# Paired Substitutions in an Antibody Fv Directed at a LapB Rubredoxin Metal Binding Domain Protein

The target is the LapB rubredoxin metal binding domain-containing protein from Candidatus Rokubacteria bacterium, or possibly one domain of it. The binder is an antibody Fv, with its heavy chain marked H: and its light chain L:, each numbered sequentially from its first residue.

Target sequence: MPAGRSRTSRARRALAVALGRVFLELEMLDEAADQFEKVEVRAPGSAVVHALLGAVFERRGETREAFEEYRRALLLGHAFDWPFRCEACGAAAPMWQDRCAQCRRWNSLRAAGA

Starting binder, which serves as the baseline: VH: EVQLQQSGAELVKPGASVKLSCKASGYTFTSFLMHWVKQRPGRGLEWIGRIFPLLDIIKYNLKFKSKATLTVDKPSSTAYMQLSSLTSEDSAVYYCARQVGNDPIGLDYWGQGTTLTVSS VL: QAVVTQESALTTSPGETVTLTCRSSTGAVGLGHRPNWVQEKPRHLFTGLIGGGLIRFPGVPARFSGSLIGNKAALTITGAQTEDEAIYFCALYYNSRVVFGGGTKLTVL

Predicted starting complex, target first:
Amino acid sequence: MPAGRSRTSRARRALAVALGRVFLELEMLDEAADQFEKVEVRAPGSAVVHALLGAVFERRGETREAFEEYRRALLLGHAFDWPFRCEACGAAAPMWQDRCAQCRRWNSLRAAGA
Amino acid sequence: EVQLQQSGAELVKPGASVKLSCKASGYTFTSFLMHWVKQRPGRGLEWIGRIFPLLDIIKYNLKFKSKATLTVDKPSSTAYMQLSSLTSEDSAVYYCARQVGNDPIGLDYWGQGTTLTVSS
Amino acid sequence: QAVVTQESALTTSPGETVTLTCRSSTGAVGLGHRPNWVQEKPRHLFTGLIGGGLIRFPGVPARFSGSLIGNKAALTITGAQTEDEAIYFCALYYNSRVVFGGGTKLTVL
């Protein structure tokens, strides 16, 4: 069962993210990574933390690792959830567009649940 | 205006230690990195290390890790570098330089340099 | 440890365009190395010119520009002036560590 320290742990994770962001801005990449990895261990489902780790890898020139972290952040953040659907062909779209990308019909995208 | 005022020239004997200073003004001292750089004639510039004054977080060039010690005094907005066990190889001009972080990132303002002469 | 290499000396004339280069022993220089260009004038007067992203620091004359050419970082002075006679150092970041080039002595005759 979770310990009765979740409020204190949440505050420590928020501090670690804030410190890590400052370190990243200052090009202190090792120190930034240390802070973000502490948060990842305790809260592995954070899209923001994976995006920040992606930024660290990118700054280090570690392109493959950066791509993997950014992609994980996008998945965790539901970036690929598709809130619009073409009423003509059923194709999903992540945002409103004036033309369906699949069937090319104009003005056919509707919000999910409409 | 951003200024970095370094301490005056030093003449010291081999084996001694010296503490060089760099007083910052015109910006928030604790918010930016301070770098230290060595210049010998004909040898170009060597990066010694840098310190984040807010948290005293330091990174050294491995070549200088046993030679240099970086510290700060936040109330006086002053960065220090102590050089130990001095030899003639330590005779150089030493600079402090500020790292600005995001507009653009890099070493924009430099101190005037402190000349260190190590002589018997 | 990485070695950063620059031309030792270049000569130009007032009004000419001159390009200084900066090479890394570890491979191609990219924006991740945060190429910096620093000018040293007589009596140890150091001034930052170009920072990461190849952007001029505030107050630096527009004739100075940074770029990547081939596998190198480059500093171009478009329309060199006599006061541009100086030593120019390149600095590259490697995982938060900084390595300076040997410097290029630019003579403007």

All structures and binding effects described here are computational predictions; none is an experimental measurement.

## 1. L:Arg34 to His with L:Asn95 to Tyr

The first mutant changes two light-chain loops. In the baseline, L:Arg34 in CDR-L1 packs against the target's Glu27 and forms a salt bridge with it, although the target's Arg59 lies close by with the same charge. L:Asn95 in CDR-L3 makes only marginal contact with the target's Leu29, Asp30 and Arg60.

Carrying both substitutions, the binder is probably far weaker than the baseline, which is retained. The model offers no trustworthy placement for either new side chain. One plausible factor is that histidine, largely neutral at physiological pH, is a poorer partner for Glu27 than arginine.

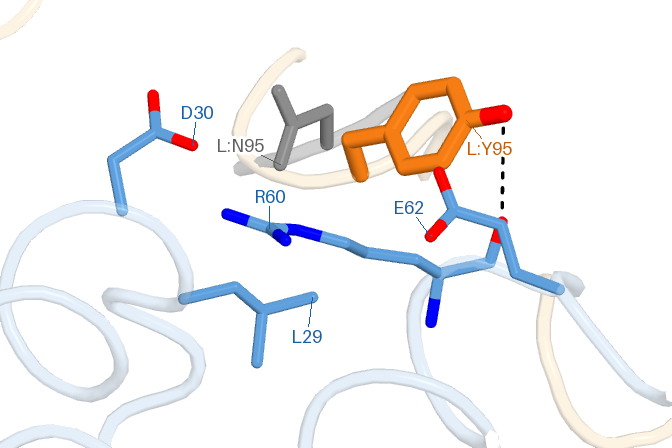
Close-up of L:Asn95 to Tyr near the target's Leu29, Asp30, Arg60 and Glu62, with the old side chain gray, the new one orange and the target blue. The close-ups each come from a single predicted structure, whose polar contacts are dashed; the text goes by what most predictions agree on, which may be fewer bonds.

## 2. H:Leu33 to Arg with H:Leu55 to Phe

Both residues sit over a greasy part of the target. H:Leu33 in CDR-H1 packs against Leu26 and Met28, and H:Leu55 in CDR-H2 covers Phe23.

Relative to the baseline, predicted binding deteriorates sharply, and the baseline stands. The mutant's pose is too uncertain for new contacts to be read. Arginine places a charge where leucine met nonpolar side chains, which probably costs affinity; the share due to phenylalanine cannot be separated.

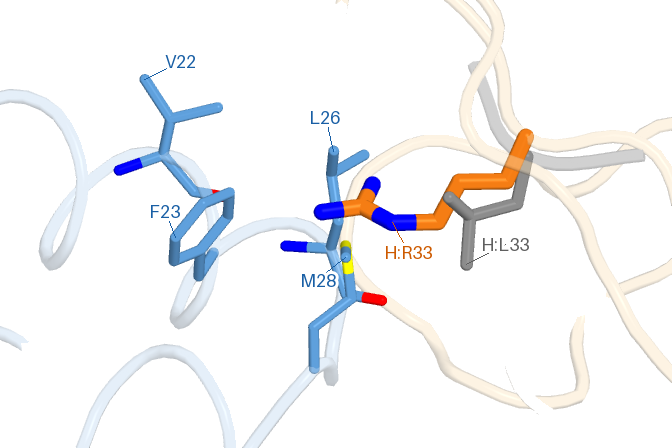
Close-up of H:Leu33 to Arg, laid onto the earlier design's pose, near the target's Val22, Phe23, Leu26 and Met28.

## 3. H:Leu33 to Gly with L:Tyr93 to Arg

H:Leu33 again contributes its packing on the target's Leu26 and Met28. L:Tyr93, in CDR-L3, packs on Glu27.

This mutant is flagged for a possible loss of affinity, and a large one, so the baseline does not change. Neither new residue can be placed reliably. Glycine has no side chain with which to cover Leu26 and Met28, a likely contributor. The arginine could in principle attract Glu27, but any such benefit does not rescue the pair.

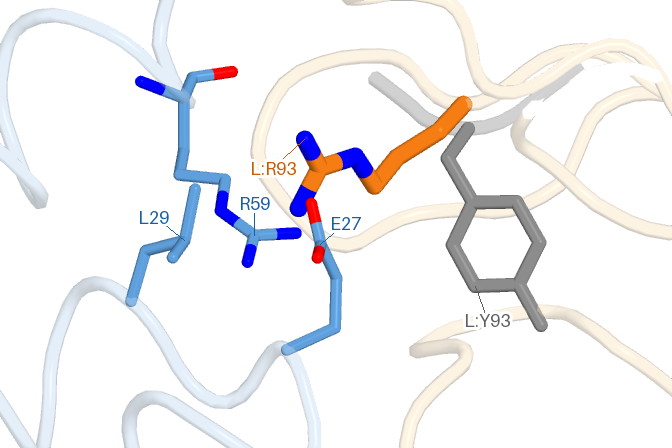
Close-up of L:Tyr93 to Arg, laid onto the earlier design's pose, near the target's Glu27, Leu29 and Arg59.

## 4. H:Phe52 to Arg with H:Leu55 to Phe

H:Phe52 in CDR-H2 packs against three of the target's nonpolar residues, Phe23, Leu26 and Met28. Its neighbor H:Leu55 packs on Phe23.

In simulations of the complex with the target, the mutant is predicted to bind much less favorably than the baseline, which is kept. No dependable arrangement of the altered loop emerges. Exchanging an aromatic ring for a charged chain in a nonpolar setting is the probable difficulty, though the second substitution may also contribute.

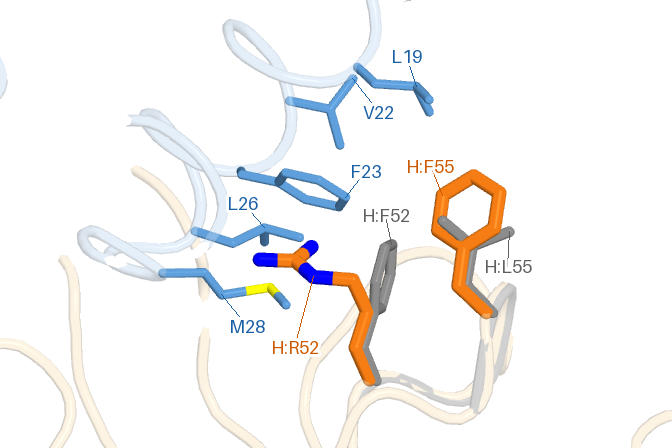
Close-up of H:Phe52 to Arg and H:Leu55 to Phe, laid onto the earlier design's pose, near the target's Leu19, Val22, Phe23, Leu26 and Met28.

## 5. H:Arg50 to Met with H:Ile57 to Pro

H:Arg50 in CDR-H2 does two jobs: it packs on the target's Met28 and forms a salt bridge with Glu31. H:Ile57, in the same loop, packs on Phe23, Met28 and Glu31.

Seemingly, the mutant's predicted affinity is much lower than that of the baseline, which remains in place. The new side chains have no settled position in the model. Methionine could still pack on Met28 but cannot pair with the charge of Glu31, and proline's rigid ring may disturb the loop. Either effect could matter.

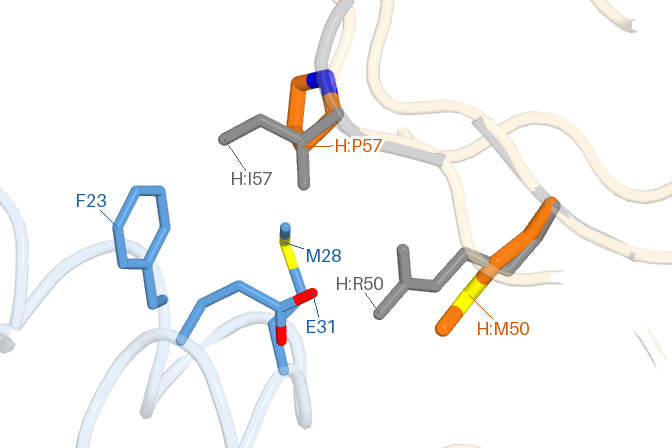
Close-up of H:Ile57 to Pro and H:Arg50 to Met, laid onto the earlier design's pose, near the target's Phe23, Met28 and Glu31.

## 6. H:Phe52 to Leu with L:Arg34 to Tyr

H:Phe52 packs on the target's Phe23, Leu26 and Met28, while L:Arg34 supplies packing and a salt bridge to Glu27.

Once both substitutions are made, the binder is expected to grip the target far more loosely than the baseline does, and the baseline is kept. The predicted complex is not well defined. Leucine keeps the nonpolar character but is smaller and lacks the ring; tyrosine lacks the positive charge that pairs with Glu27. The two losses cannot be weighed separately.

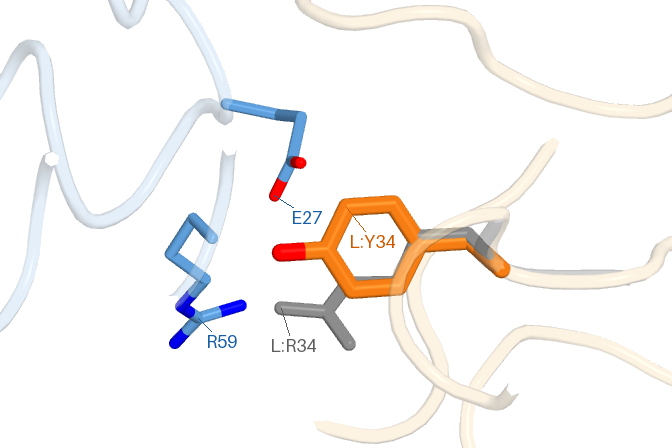
Close-up of L:Arg34 to Tyr, laid onto the earlier design's pose, near the target's Glu27 and Arg59.

## 7. H:Leu33 to Met with H:Arg50 to Glu

H:Leu33 packs on the target's Leu26 and Met28. H:Arg50 packs on Met28 and pairs with the acidic Glu31.

Carrying this pair, the binder is probably much weaker than the baseline, which is not replaced. Again the model gives no firm pose. Methionine is a mild change, nonpolar for nonpolar, whereas glutamate reverses the charge facing Glu31 and should repel it. The charge reversal is therefore the likelier culprit, though not an isolated one.

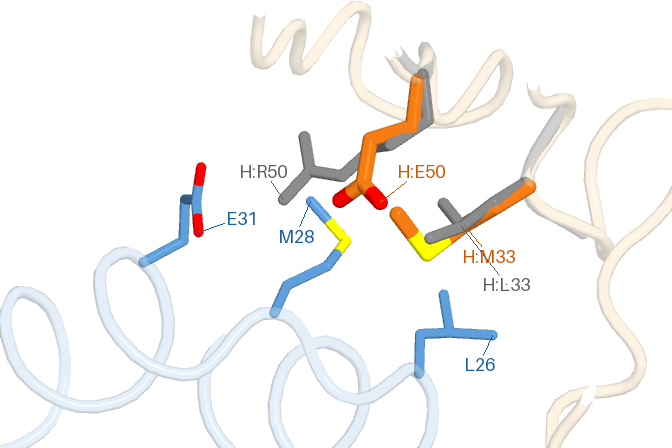
Close-up of H:Arg50 to Glu and H:Leu33 to Met, laid onto the earlier design's pose, near the target's Leu26, Met28 and Glu31.

## 8. H:Gln99 to His with H:Ile105 to Ala

Both residues belong to CDR-H3. The side chain of H:Gln99 hydrogen-bonds to the backbone of the target's Leu26, and H:Ile105 packs on Glu27.

Relative to the baseline, predicted binding improves, and this mutant becomes the new baseline. H:His99 now hydrogen-bonds to Glu27 and packs on it, while H:Ala105 keeps some packing there. L:Ser96 loses its hydrogen bonds to the backbone of Glu27 and Leu29. The gain may reflect the new contacts of histidine with Glu27, but the two substitutions are not separated.

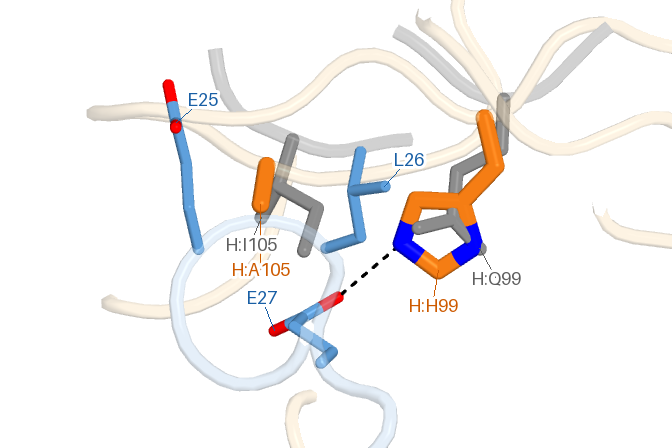
Close-up of H:Ile105 to Ala and H:Gln99 to His near the target's Glu25, Leu26 and Glu27.

## 9. H:Leu33 to Ser with L:Arg34 to Lys

H:Leu33 retains its packing on the target's Leu26 and Met28. L:Arg34 holds its salt bridge with Glu27, with Arg59 still close.

The mutant is flagged for a possible, and large, loss of affinity; the baseline is unchanged. Its contacts cannot be assigned with confidence. Serine is small and polar, a poor cover for Leu26 and Met28. Lysine preserves the positive charge, so a retained charge at L:34 is at least not enough to offset the other change.

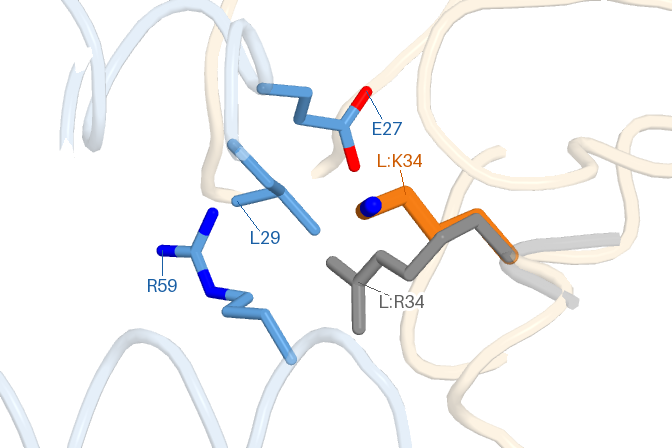
Close-up of L:Arg34 to Lys, laid onto the earlier design's pose, near the target's Glu27, Leu29 and Arg59.

## 10. H:Ile58 to Val with L:Ser96 to Asp

H:Ile58 in CDR-H2 has no lasting contact with the target. L:Ser96 in CDR-L3 only grazes Glu27, Leu29 and Asp30.

In simulations of the complex, the mutant is predicted to bind more favorably than the baseline, and it takes the baseline's place. H:Val58 still makes no steady contact. L:Asp96 packs on Met28, Leu29 and Asp30, and its side chain hydrogen-bonds to the backbone of Leu29 and Asp30. L:Arg34 gains a hydrogen bond to the backbone of Arg59, while H:Asn102 loses packing on Glu25. The new hydrogen bonds presumably outweigh the repulsion expected from nearby Asp30 and Glu31.

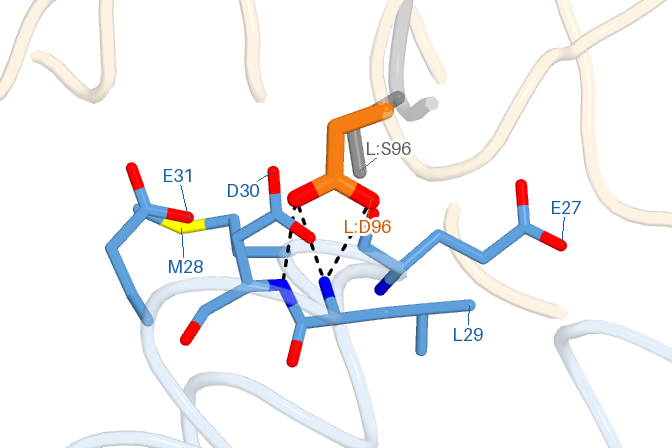
Close-up of L:Ser96 to Asp near the target's Glu27, Met28, Leu29, Asp30 and Glu31.

## 11. H:Gly101 to Tyr with L:Asp96 to Thr

H:Gly101 in CDR-H3 hydrogen-bonds through its own backbone to the target's Arg59. L:Asp96 supplies the packing and backbone hydrogen bonds just described.

Seemingly, the mutant's predicted affinity is much lower than the baseline's, and the baseline holds. Here new contacts are visible: H:Tyr101 packs on Glu25 and Leu26, L:Thr96 packs on Leu29 alone, and L:Asn95 hydrogen-bonds to Asp30 and Arg60. However, the hydrogen bonds of H:Gly101 and L:Asp96 disappear, as does the packing of H:Leu33 on Leu26. Those losses probably exceed the gains.

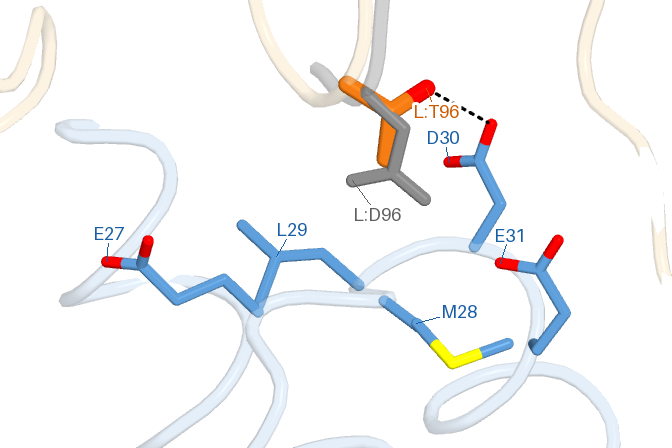
Close-up of L:Asp96 to Thr near the target's Glu27, Met28, Leu29, Asp30 and Glu31.

## 12. L:Arg34 to Tyr with L:Asn95 to Ser

L:Arg34 packs on the target's Glu27, forms a salt bridge with it, and hydrogen-bonds to the backbone of Arg59. L:Asn95 lies at the edge, making slight contact with Asp30, Arg60 and Glu62.

Once these substitutions are made, the binder is expected to grip the target far more loosely than the baseline, which is kept. The modelled pose is unreliable. Tyrosine cannot replace the salt bridge to Glu27, which is probably the main loss, since L:Asn95 contributes little to begin with.

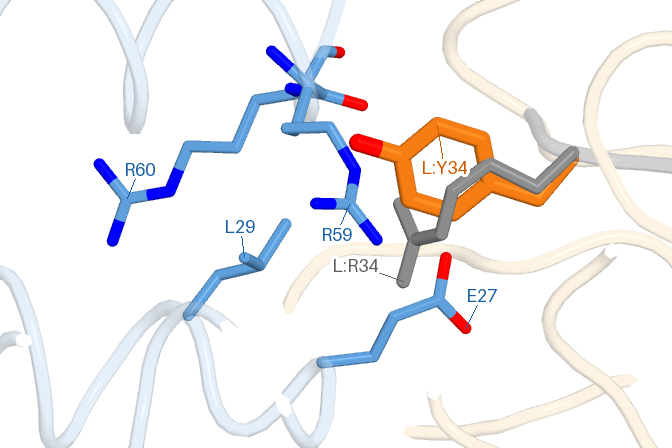
Close-up of L:Arg34 to Tyr, laid onto the earlier design's pose, near the target's Glu27, Leu29, Arg59 and Arg60.

## 13. H:Ile57 to His with H:Ala105 to Lys

H:Ile57 packs on the target's Phe23, Met28 and Glu31, and H:Ala105 packs on Glu27.

Carrying both substitutions, the binder is probably far weaker than the baseline, which stays as it is. H:His57 packs on Met28 only. H:Lys105 gains a salt bridge to Glu25 and a hydrogen bond to its backbone, and still packs on Glu27, but it sits near the like-charged Arg59; L:Arg34 no longer packs on Glu27. The added salt bridge apparently does not compensate for the lost packing.

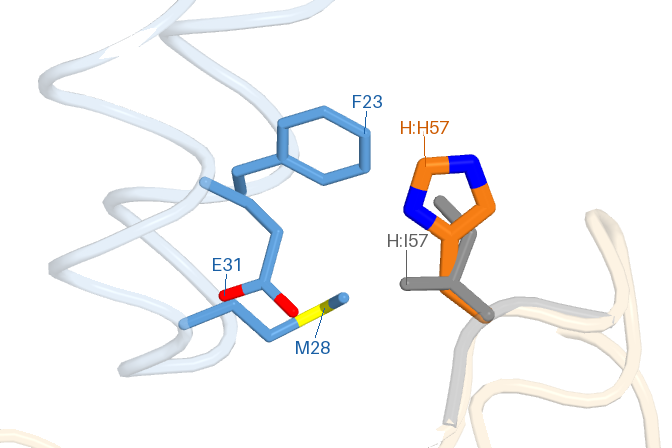
Close-up of H:Ile57 to His near the target's Phe23, Met28 and Glu31.

## 14. L:Leu31 to Thr with L:Asn95 to Lys

L:Leu31 in CDR-L1 has no steady contact with the target. L:Asn95 just reaches Asp30, Arg60 and Glu62.

Relative to the baseline, predicted binding improves, and the mutant is carried forward. L:Thr31 still touches nothing steadily. L:Lys95 packs on Arg60 despite the matching charges. The contacts do not clearly explain the gain: the packing may help, but the close positive charges should oppose it.

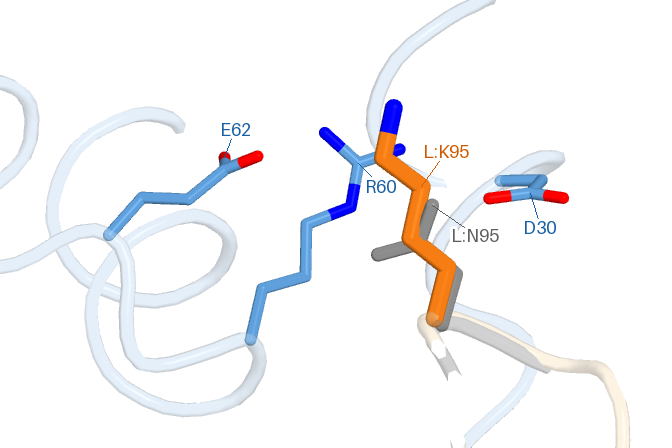
Close-up of L:Asn95 to Lys near the target's Asp30, Arg60 and Glu62.

## The final design

This last mutant is the best overall, and its predicted binding is far stronger than that of the starting design. It combines H:Ile58 to Val, H:Gln99 to His, H:Ile105 to Ala, L:Leu31 to Thr, L:Asn95 to Lys and L:Ser96 to Asp.

Final binder: VH: EVQLQQSGAELVKPGASVKLSCKASGYTFTSFLMHWVKQRPGRGLEWIGRIFPLLDIVKYNLKFKSKATLTVDKPSSTAYMQLSSLTSEDSAVYYCARHVGNDPAGLDYWGQGTTLTVSS VL: QAVVTQESALTTSPGETVTLTCRSSTGAVGTGHRPNWVQEKPRHLFTGLIGGGLIRFPGVPARFSGSLIGNKAALTITGAQTEDEAIYFCALYYKDRVVFGGGTKLTVL

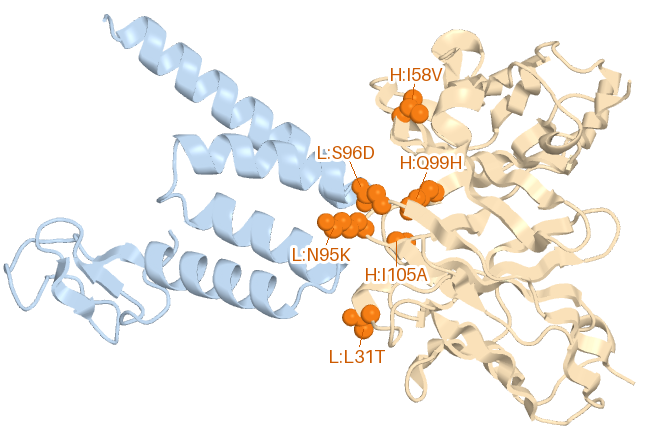
The whole final complex, with the target pale blue, the binder pale orange and the side chains that differ from the start shown as orange spheres.

## What this target wants from a binder

The predictions favor a nonpolar heavy-chain surface over the target's Phe23, Leu26 and Met28, formed by H:Leu33, H:Phe52, H:Leu55 and H:Ile57. Every mutant altering one of these positions is predicted to fare far worse, though always alongside a second substitution. Charged, very small or polar replacements are best avoided there, and even conservative ones carry risk.

Around this surface, positive side chains suit the acidic residues: H:Arg50 pairs with Glu31, H:Lys59 with Asp30, and L:Arg34 with Glu27. Losing the charge at H:50 or L:34 accompanies a large predicted loss each time, and lysine at L:34 does not prove an adequate substitute in the one pair containing it.

In CDR-H3, histidine at H:99 with a small residue at H:105 is favored as a pair, and glycine at H:101 keeps a backbone hydrogen bond to Arg59. In CDR-L3, L:96 favors a side chain that hydrogen-bonds to the backbone of Leu29 and Asp30, as aspartate does. Lysine at L:95 accompanies a predicted gain whose cause remains unclear. An added salt bridge is no reason to give up nonpolar packing. Whether any of these designs binds in reality remains unknown.